# A minibinder against a Sphingomonas globin

The target was a globin domain-containing protein from Sphingomonas.

Target sequence: MNVSAEQAELIADSHARFSRMAEDYAALFYHRLFDRHPFARSLFPDDMTRQVIVFRASIDALVEAIDDLPSLRPTLADLARRHVQYGVKPHHYPQVGTVLIDTFDEMSPGGFPAETRAAWEALYADVARIMLAAAYPPA

Starting binder sequence: DDLFELFDELIESAEDEDEAFLIKELFKEYVRVTGSDDRSRRRRFLRTFFEVIVQFAFDDGGRFIIIF

Co-folded model of the target and the binder:
């Protein structure tokens, strides 16, 4: 786990701010994802209402559990393996991570501090590493 | 971060009464763990909650979920 205690605090504090905003960051994330990477649209249902709620819940739960992220490793591994069947490739992971963190940046009046951005990037890299290792193991 | 608001949205988004029942049971446990000093119980709850939420994404055809 490469996320420090200081980074976990930066994530928790910024996530709390996004969660109190009128705009739902999960909804903004999907809007930006489909705008930047149109290929992704066909992977999701026509009605995005439930997907937005579930994605939001997943991120909220992950942030709440950041101090115990290793306990989620089996669930993340299973999730990653299922995504292979739907056509997700390794290069999709950094694309999603960039869109998500850029969404937080766009929601941050007065700027998104470099340290806060680095903290989210570290968390995403840890989660993506777990998922990629499970989905695309060495031969 | 506080998950109370999220539970209402999850219940409203449930596809059938079995899902709604599961979410309501998770909410009852969440209330118990927020009123408790038991760190082991809180950790087990969060793991279970995450597992359930991830399954909802797959069950609703949300086949491209990337969790950071």
């Amino acid at each position: 786990m490469n996320v420090s205690a200081e980074q976990a605090e930066l994530i928790a504090d910024s996530h709390a701010r996004f969660s109190r905003m009128a705009e739902d960051y999960a909804a903004l994330f999907y809007h930006r994802l489909f705008d930047r990477h149109p290929f992704a649209r066909s992977l999701f249902p026509d009605d995005m209402t439930r997907q937005v709620i579930v994605f939001r819940a997943s991120i909220d739960a992950l942030v709440e559990a950041i101090d115990d992220l290793p306990s989620l490793r089996p669930t993340l591994a299973d999730l990653a393996r299922r995504h292979v069947q739907y056509g997700v490739k390794p290069h999709h992971y950094p694309q999603v991570g960039t869109v998500l963190i850029d969404t937080f940046d766009e929601m941050s009046p007065g700027g998104f501090p470099a340290e806060t951005r680095a903290a989210w990037e570290a968390l995403y890299a840890d989660v993506a590493r777990i998922m990629l290792a499970a989905a695309y193991p060495p031969a | 971060d506080d998950l109370f608001e999220l539970f209402d949205e999850l219940i409203e988004s449930a596809e059938d009464e079995d899902e709604a029942f599961l979410i309501k049971e998770l909410f009852k446990e969440y209330v118990r763990v927020t009123g408790s000093d038991d760190r082991s119980r809180r950790r087990r709850f969060l793991r279970t909650f995450f597992e359930v939420i991830v399954q909802f994404a797959f069950d609703d055809g949300g086949r491209f979920i990337i969790i950071f």

All structures and binding outcomes described here were computed, and none was measured in an experiment.

## The end of the third helix and the C-terminal tail

The first design carried p.Phe56Ile, in the binder's third helix, where the phenylalanine had rested against target Val54 and made a backbone hydrogen bond to target Arg50. In terms of predicted binding, the replacement was an improvement over the starting binder, and this design became the baseline, the best so far, on which the next was built. Ile56 kept the hydrogen bond but gave up the packing, and binder Leu3 and Glu51 also lost interactions. These contacts did not explain the gain.

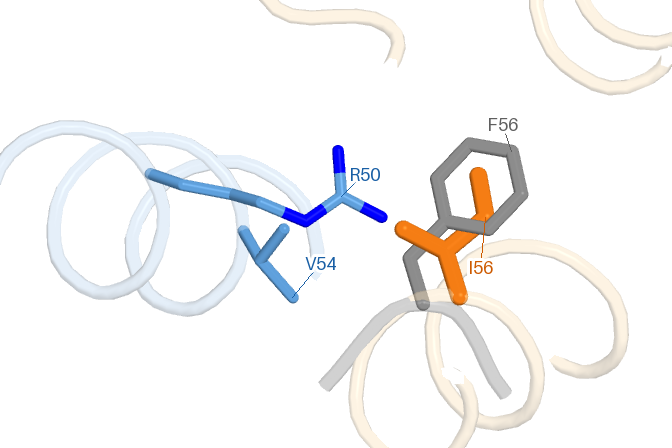
The site of p.Phe56Ile, with the old side chain in gray, the new one in orange, and target Arg50 and Val54 in blue. Only one of the repeated predictions is pictured each time, with dashes for its possible hydrogen bonds; the description keeps to bonds found in a majority of the models.

Next came p.Arg32Glu + p.Gly62Leu + p.Arg63Ile. Neither Arg32, in the binder's second helix, nor Gly62, in its C-terminal tail, had a lasting partner, while Arg63 lay against target Pro45. What the combination did was boost predicted binding, and it became the baseline. The binder shifted, with Leu62 meeting target Gln51 and Val54, and Ile63 meeting target Leu43, Phe44 and Tyr86. Glu32 stayed out of the interface. Covering largely nonpolar surface with aliphatic side chains probably helped, although no replacement was tested alone.

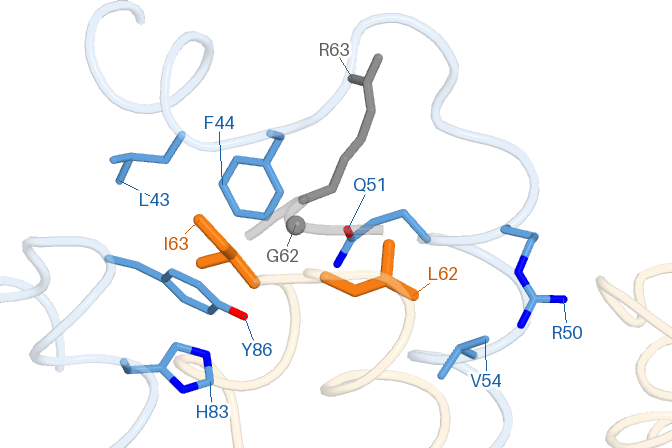
The replacements p.Gly62Leu + p.Arg63Ile near target Leu43, Phe44, Gln51, Val54 and Tyr86, with the old binder laid onto the new pose.

The pair p.Phe64Arg + p.Ile66Asn lay further along the tail. Phe64 had touched target Val54, Phe55 and Ser58, with a backbone hydrogen bond to Tyr30, and Ile66 had touched target Val88. The binder bearing this pair was predicted to engage the target far less tightly than the baseline did, and it was discarded. The pose moved, and neither new residue found a stable partner. Charged or polar groups were probably ill suited to these surroundings, since burying them costs hydration that nonpolar neighbors cannot repay.

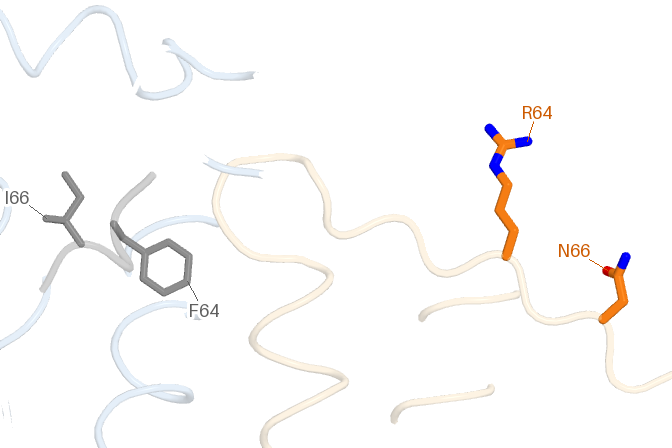
The replacements p.Phe64Arg + p.Ile66Asn, with the old binder laid onto the new pose and no target residue near enough to draw.

The design p.Ile53Thr + p.Asp60Ser + p.Ile63Leu spanned the third helix and the tail. Binder Ile53 had contacted target Val54, Ala57 and Ser58, binder Asp60 had formed a salt bridge with target Arg50, and Ile63 had covered target Leu43, Phe44 and Tyr86. For modelled binding, the set was neither a gain nor a loss, so the baseline stood. Thr53 lost target Val54, Ser60 hydrogen-bonded to Arg50, and Leu63 kept the isoleucine's partners, with a backbone hydrogen bond to target Gln51. Small losses and gains may have cancelled.

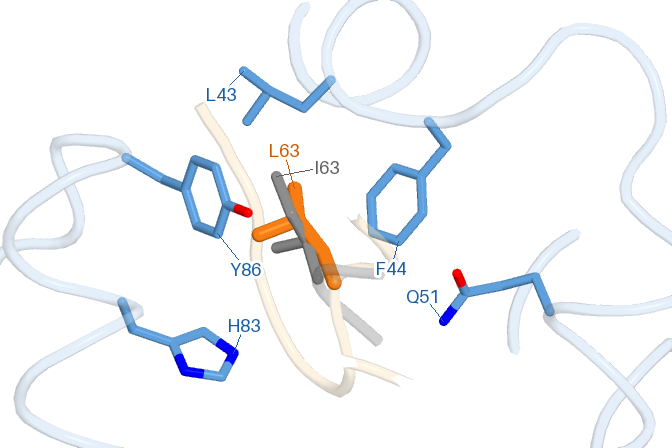
The replacement p.Ile63Leu among target Leu43, Phe44, Gln51, His83 and Tyr86.

The single replacement p.Ile65Phe enlarged a tail residue that had leaned on target His83 and hydrogen-bonded to it through the backbone. What it did, basically, was leave predicted binding as it was, and it was not retained. Phe65 preserved the hydrogen bond and reached target Val88, His92 and Val96. The position appeared to accept either hydrophobic side chain, with no evident reward for the wider contact.

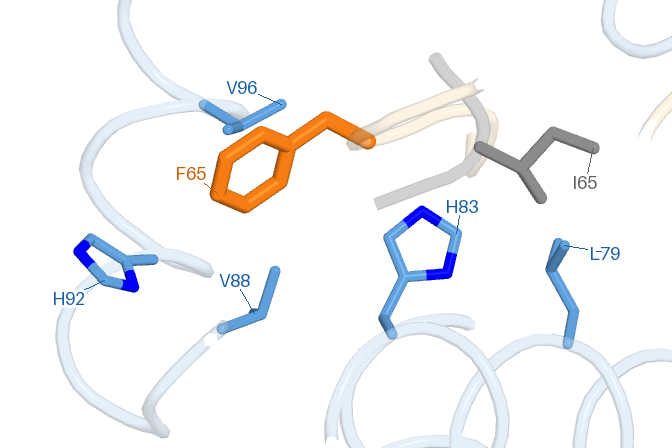
The replacement p.Ile65Phe beside target His83, Val88, His92 and Val96.

## The middle of the third helix and its neighbors

In p.Ala14Gln + p.Phe49Glu + p.Phe50Tyr + p.Ile65Gln, four positions became more polar. Loop residue Ala14 had grazed target Arg50, and Ile65 had contacted target His83. In the third helix, Phe49 had covered target Ala61, while Phe50 sat among target Ser58, Ala61, Leu62, Leu72, Thr75 and Leu76. This binder was expected to hold the target far less tightly than the baseline and was dropped. It could not be placed reliably, so its contacts were unknown. A hydroxyl in the leucine-lined pocket and a charge beside it were plausible liabilities, but their effects could not be separated from the rest.

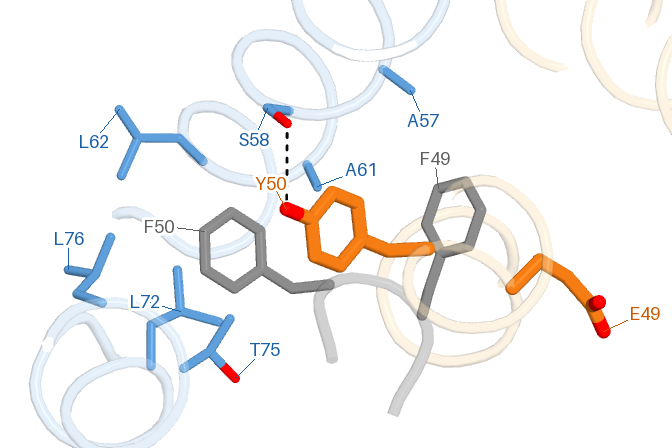
The replacements p.Phe49Glu + p.Phe50Tyr with target Ala61, Leu62, Leu72, Thr75 and Leu76.

Back in the tail, p.Phe64Leu removed the ring that had lain against target Val54, Phe55 and Ser58. In terms of computed binding, it was about level with the baseline, which stayed in place. Leu64 still touched target Val54 and Phe55, added Leu79, and made its backbone hydrogen bond to His83 instead of Tyr30. This suggested that a suitably shaped aliphatic group could stand in for the aromatic one.

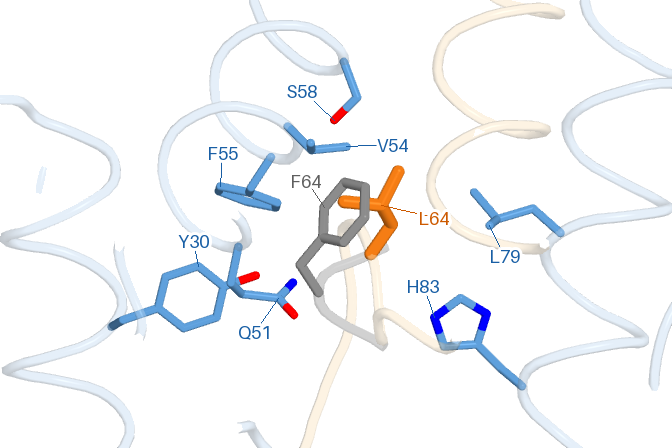
The replacement p.Phe64Leu among target Tyr30, Val54, Phe55, Leu79 and His83.

The replacement p.Leu46Gly deleted a third-helix side chain that had pressed on target Glu64 and Ala65. Its effect was to strengthen predicted binding, and it entered the baseline. Gly46 only skimmed the target, but binder Phe45 now reached target Glu64, and binder Leu3 and Phe49 reached target Asp60. Other contacts disappeared, including the salt bridge from binder Arg43 to target Asp67. Glycine usually destabilizes a helix, so the benefit may have come from removing a bulky nonpolar group beside an acidic residue and letting its neighbors settle.

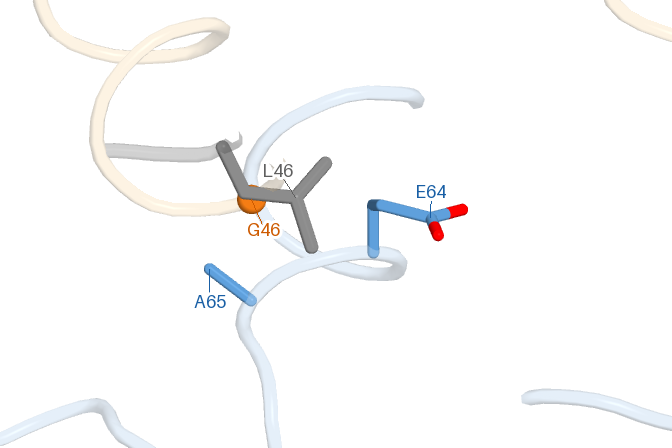
The replacement p.Leu46Gly opposite target Glu64 and Ala65.

One position along, p.Arg47Lys altered a residue that had rested on target Ser71 and Leu72. The binder bearing it was predicted to engage the target about as tightly as the baseline did, and it was not adopted. Lys47 touched the same residues, presumably because both side chains offer a long aliphatic stem with a positive tip.

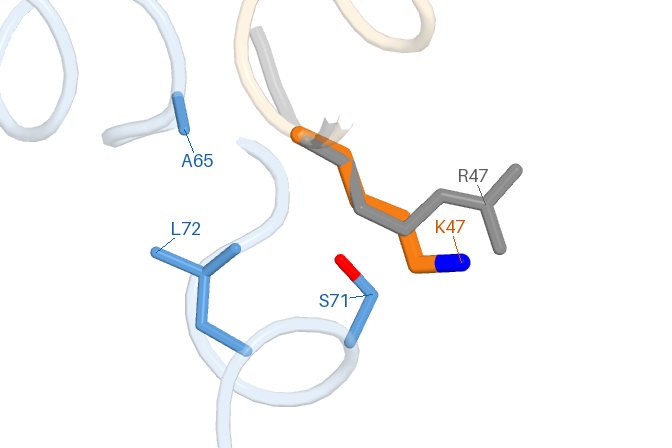
The replacement p.Arg47Lys near target Ala65, Ser71 and Leu72.

Two rings of the third helix were exchanged in p.Phe50Ile + p.Phe58Val. Phe50 had occupied the pocket around target Leu62, Leu72 and Leu76, and Phe58 had lain across target Asp78, Leu79 and Arg82. For predicted binding, this was a large step backward from the baseline, and it was set aside. No dependable pose emerged. Smaller, β-branched residues might have underfilled both sites and weakened the helix, though the share of each was unknown.

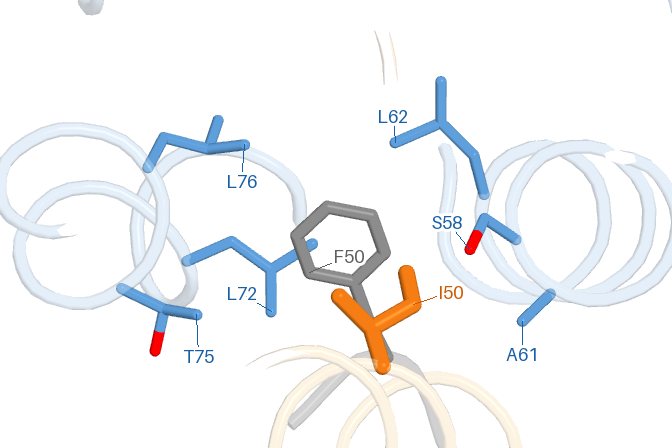
The replacement p.Phe50Ile with target Ala61, Leu62, Leu72, Thr75 and Leu76.

The next design combined p.Glu15Tyr + p.Arg47Val + p.Phe50Arg + p.Ile63Thr. Loop residue Glu15 had formed a salt bridge with target Arg50, Arg47 had touched target Ser71 and Leu72, Phe50 had filled the leucine-lined pocket, and Ile63 had covered target Leu43, Phe44 and Tyr86. What these replacements did was sharply reduce modelled binding, and none was kept. The binder's position became uncertain. A charge aimed at a nonpolar pocket was one likely cause, alongside the removal of an ion pair and of hydrophobic surface in the tail.

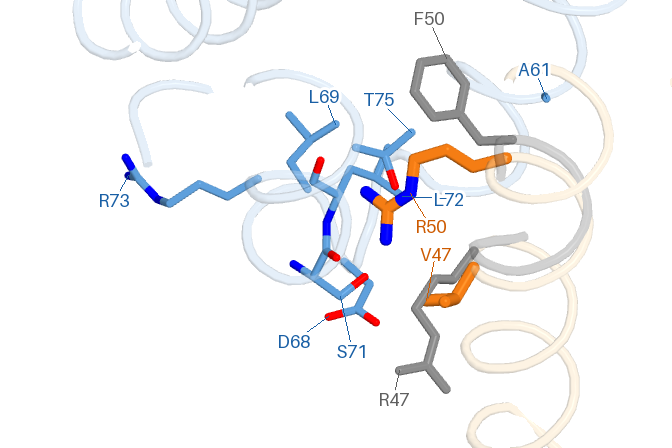
The replacements p.Arg47Val + p.Phe50Arg, laid onto the earlier design's pose, near target Ala61, Ser71, Leu72 and Thr75.

## The helix-to-tail junction and flanking contacts

The pair p.Ile56Thr + p.Gly61Ala changed residues with only glancing contacts: Ile56 with target Arg50 and Val54, and Gly61, at the start of the tail, with target Tyr86. The resulting binder was predicted to engage the target far more weakly than the baseline, which was retained. No trustworthy arrangement was found, and the slight earlier contacts did not account for the loss. Glycine permits backbone angles that alanine disfavors, so the turn into the tail may have suffered, but the threonine could also have been responsible.

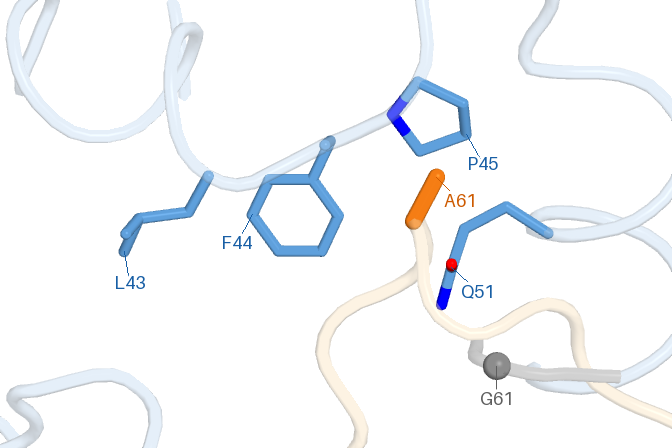
The replacement p.Gly61Ala, laid onto the earlier design's pose, near target Leu43, Phe44, Pro45 and Gln51.

Another design carried p.Glu9Leu + p.Phe45Asp + p.Phe50Trp + p.Leu62Ala. Glu9, in the first helix, had brushed target Ile53, and Phe45 had rested on target Glu64. Phe50 had sat in its pocket, and binder Leu62 had touched target Gln51 and Val54. In terms of expected binding, the set fell far behind the baseline and was abandoned. The complex could not be modelled with confidence. Tryptophan may have been too large, Asp45 may have repelled target Glu64, or alanine may have left too little packing in the tail.

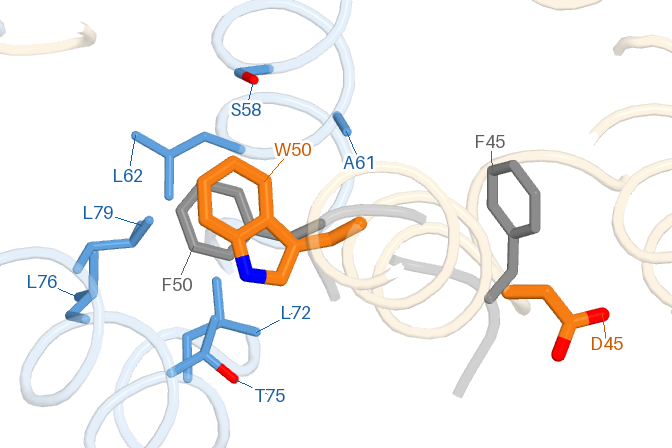
The replacements p.Phe45Asp + p.Phe50Trp with target Ala61, Leu62, Leu72, Leu76 and Leu79.

All the residues in p.Leu10Ile + p.Ile63Ala + p.Ile65Leu + p.Ile67Leu stayed aliphatic. Leu10, in the first helix, had contacted target Ile53 and Ala57. In the tail, Ile63 had covered target Leu43, Phe44 and Tyr86, the Ile65 backbone had bonded to target His83, and Ile67 had touched target Val88. Together they greatly reduced predicted binding, and the baseline stood. Ala63 no longer reached target Leu43 or Phe44, Leu65 met Phe44 but lost the His83 bond, and Ile10 and Leu67 made only faint contact. Size and branching seemed to matter here as well as hydrophobicity.

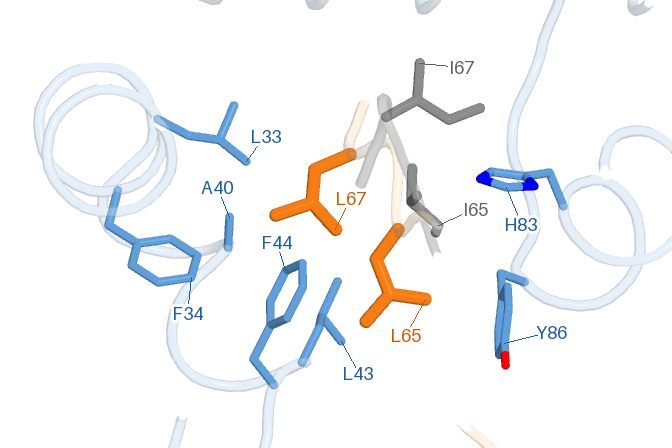
The replacements p.Ile65Leu + p.Ile67Leu near target Leu33, Leu43, Phe44 and His83, with the old binder laid onto the new pose.

## The rim of the helical contact and the tail

In p.Gly46Asn + p.Ile65Phe, the glycine had lain just within reach of target Ala61, Glu64 and Ala65, and the isoleucine had made its backbone bond to target His83. The binder bearing both was predicted to engage the target more tightly than the baseline did, and it took over that role. Asn46 fitted against target Glu64 and Ala65 and hydrogen-bonded to the Glu64 backbone. Phe65 kept the His83 bond, and binder Phe64 regained target Phe55. A compact polar residue plausibly suited the site where leucine had been worth removing. The earlier neutrality of p.Ile65Phe supported this reading, although it came from a different baseline.

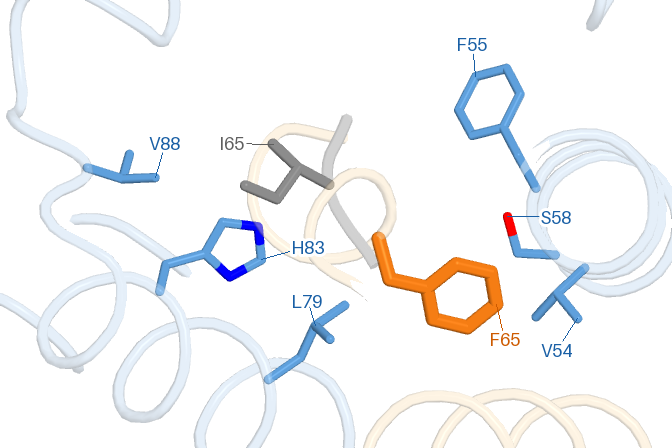
The replacement p.Ile65Phe with target Val54, Phe55, Leu79, His83 and Val88.

The replacement p.Ile66Pro changed a tail residue that had only loosely approached target His83, Val88 and Tyr93. For computed binding it was neither a gain nor a loss, and isoleucine stayed. Pro66 contacted target Leu33 and Val96, while binder Phe65 gained target Tyr93 and Ile63 lost target Leu43. This stretch of the tail apparently could rearrange around a constrained residue at little cost.

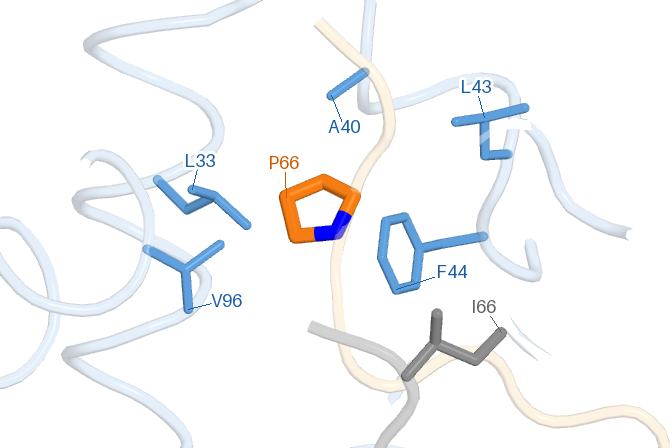
The replacement p.Ile66Pro near target Leu33, Leu43, Phe44 and Val96, with the old binder laid onto the new pose.

The combination p.Arg47Lys + p.Glu51Arg + p.Asp60Ser + p.Phe68Gln followed. Arg47 had touched target Ser71 and Leu72, Glu51 had touched target Thr75, and binder Asp60 had paired with target Arg50. The terminal Phe68 had nestled among target Phe55, Ile59, Leu62, Leu100 and Tyr124. What the set did was improve predicted binding, and it became the baseline. Lys47 kept its partners, Arg51 hardly reached Thr75, Ser60 hydrogen-bonded to Arg50, and Gln68 lay against target Leu43. Elsewhere, binder Asp1 met target Ala16 and Arg20, and binder Glu15 formed a salt bridge with Arg50. These additions may have helped, but the contacts did not clearly explain a gain that came with losing the ring's packing.

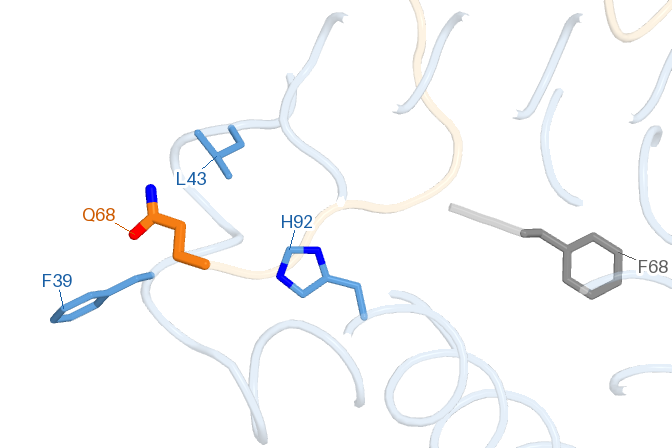
The replacement p.Phe68Gln near target Phe39, Leu43 and His92, with the old binder laid onto the new pose.

With p.Phe64Ile, a β-branched residue succeeded a phenylalanine that had contacted target Val54, Phe55, Ser58, Leu79 and His83, its backbone bonding to Tyr30 and His83. This binder was modelled as engaging the target less tightly than the baseline did, and it was not kept. Ile64 retained target Ser58, Leu79 and the His83 bond but lost the rest, and binder Asp1 left target Ala16 and Arg20. Leucine had also given up the Tyr30 bond without a predicted penalty, so isoleucine's failure to reach Val54 and Phe55 was the likelier explanation.

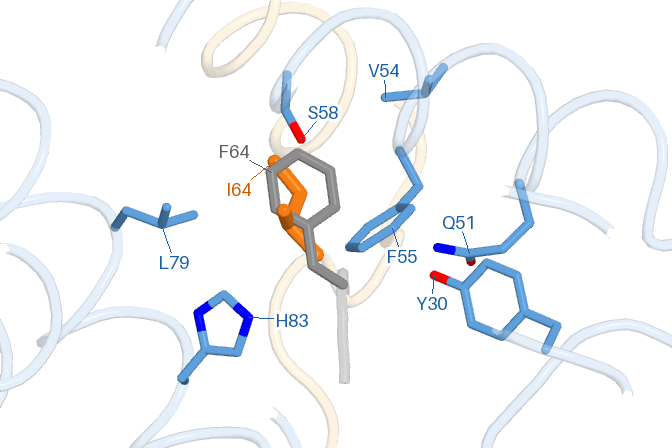
The replacement p.Phe64Ile among target Tyr30, Val54, Phe55, Ser58, Leu79 and His83.

## The whole interface

The best design differed from the start by p.Arg32Glu + p.Leu46Asn + p.Arg47Lys + p.Glu51Arg + p.Phe56Ile + p.Asp60Ser + p.Gly62Leu + p.Arg63Ile + p.Ile65Phe + p.Phe68Gln. It was predicted to bind far better than the starting binder, with a confidently modelled interface.

Final binder sequence: DDLFELFDELIESAEDEDEAFLIKELFKEYVEVTGSDDRSRRRRFNKTFFRVIVQIAFDSGLIFFIIQ

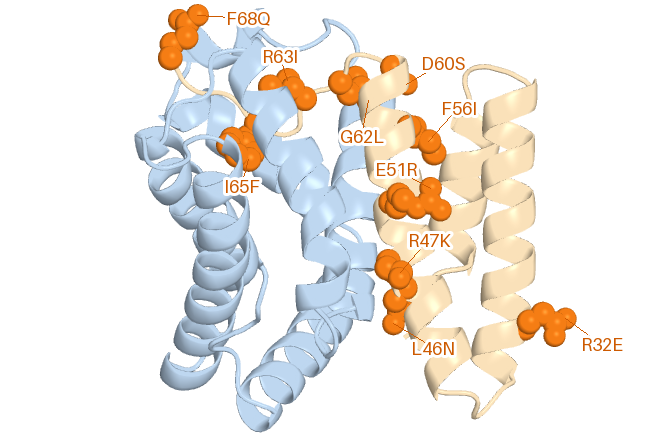
The final complex, with the target in pale blue, the binder in pale orange, and side chains that differ from the start as orange spheres.

The predictions favored a binder with a nonpolar helical face and a hydrophobic tail. On the third helix, Phe50 filled the target's leucine-lined pocket, supported by binder Phe49, Ile53, Val54 and Phe58. Every design that replaced Phe50 fared far worse, although each carried other replacements too. Position 46 did better with glycine or asparagine than with leucine, and position 47 accepted arginine or lysine. Binder Glu15 and Glu19 supplied negative charge to target Arg50.

In the tail, the predictions favored leucine at 62, isoleucine or leucine at 63, phenylalanine or leucine at 64, and phenylalanine or isoleucine at 65, with backbone hydrogen bonds to target Gln51 and His83. Position 66 tolerated proline, and 68 did not need a ring. The predictions argued against isoleucine at 64, against changing Ile56 and Gly61 together to threonine and alanine, and against combinations that put small, polar or charged side chains at binder positions 62 to 65.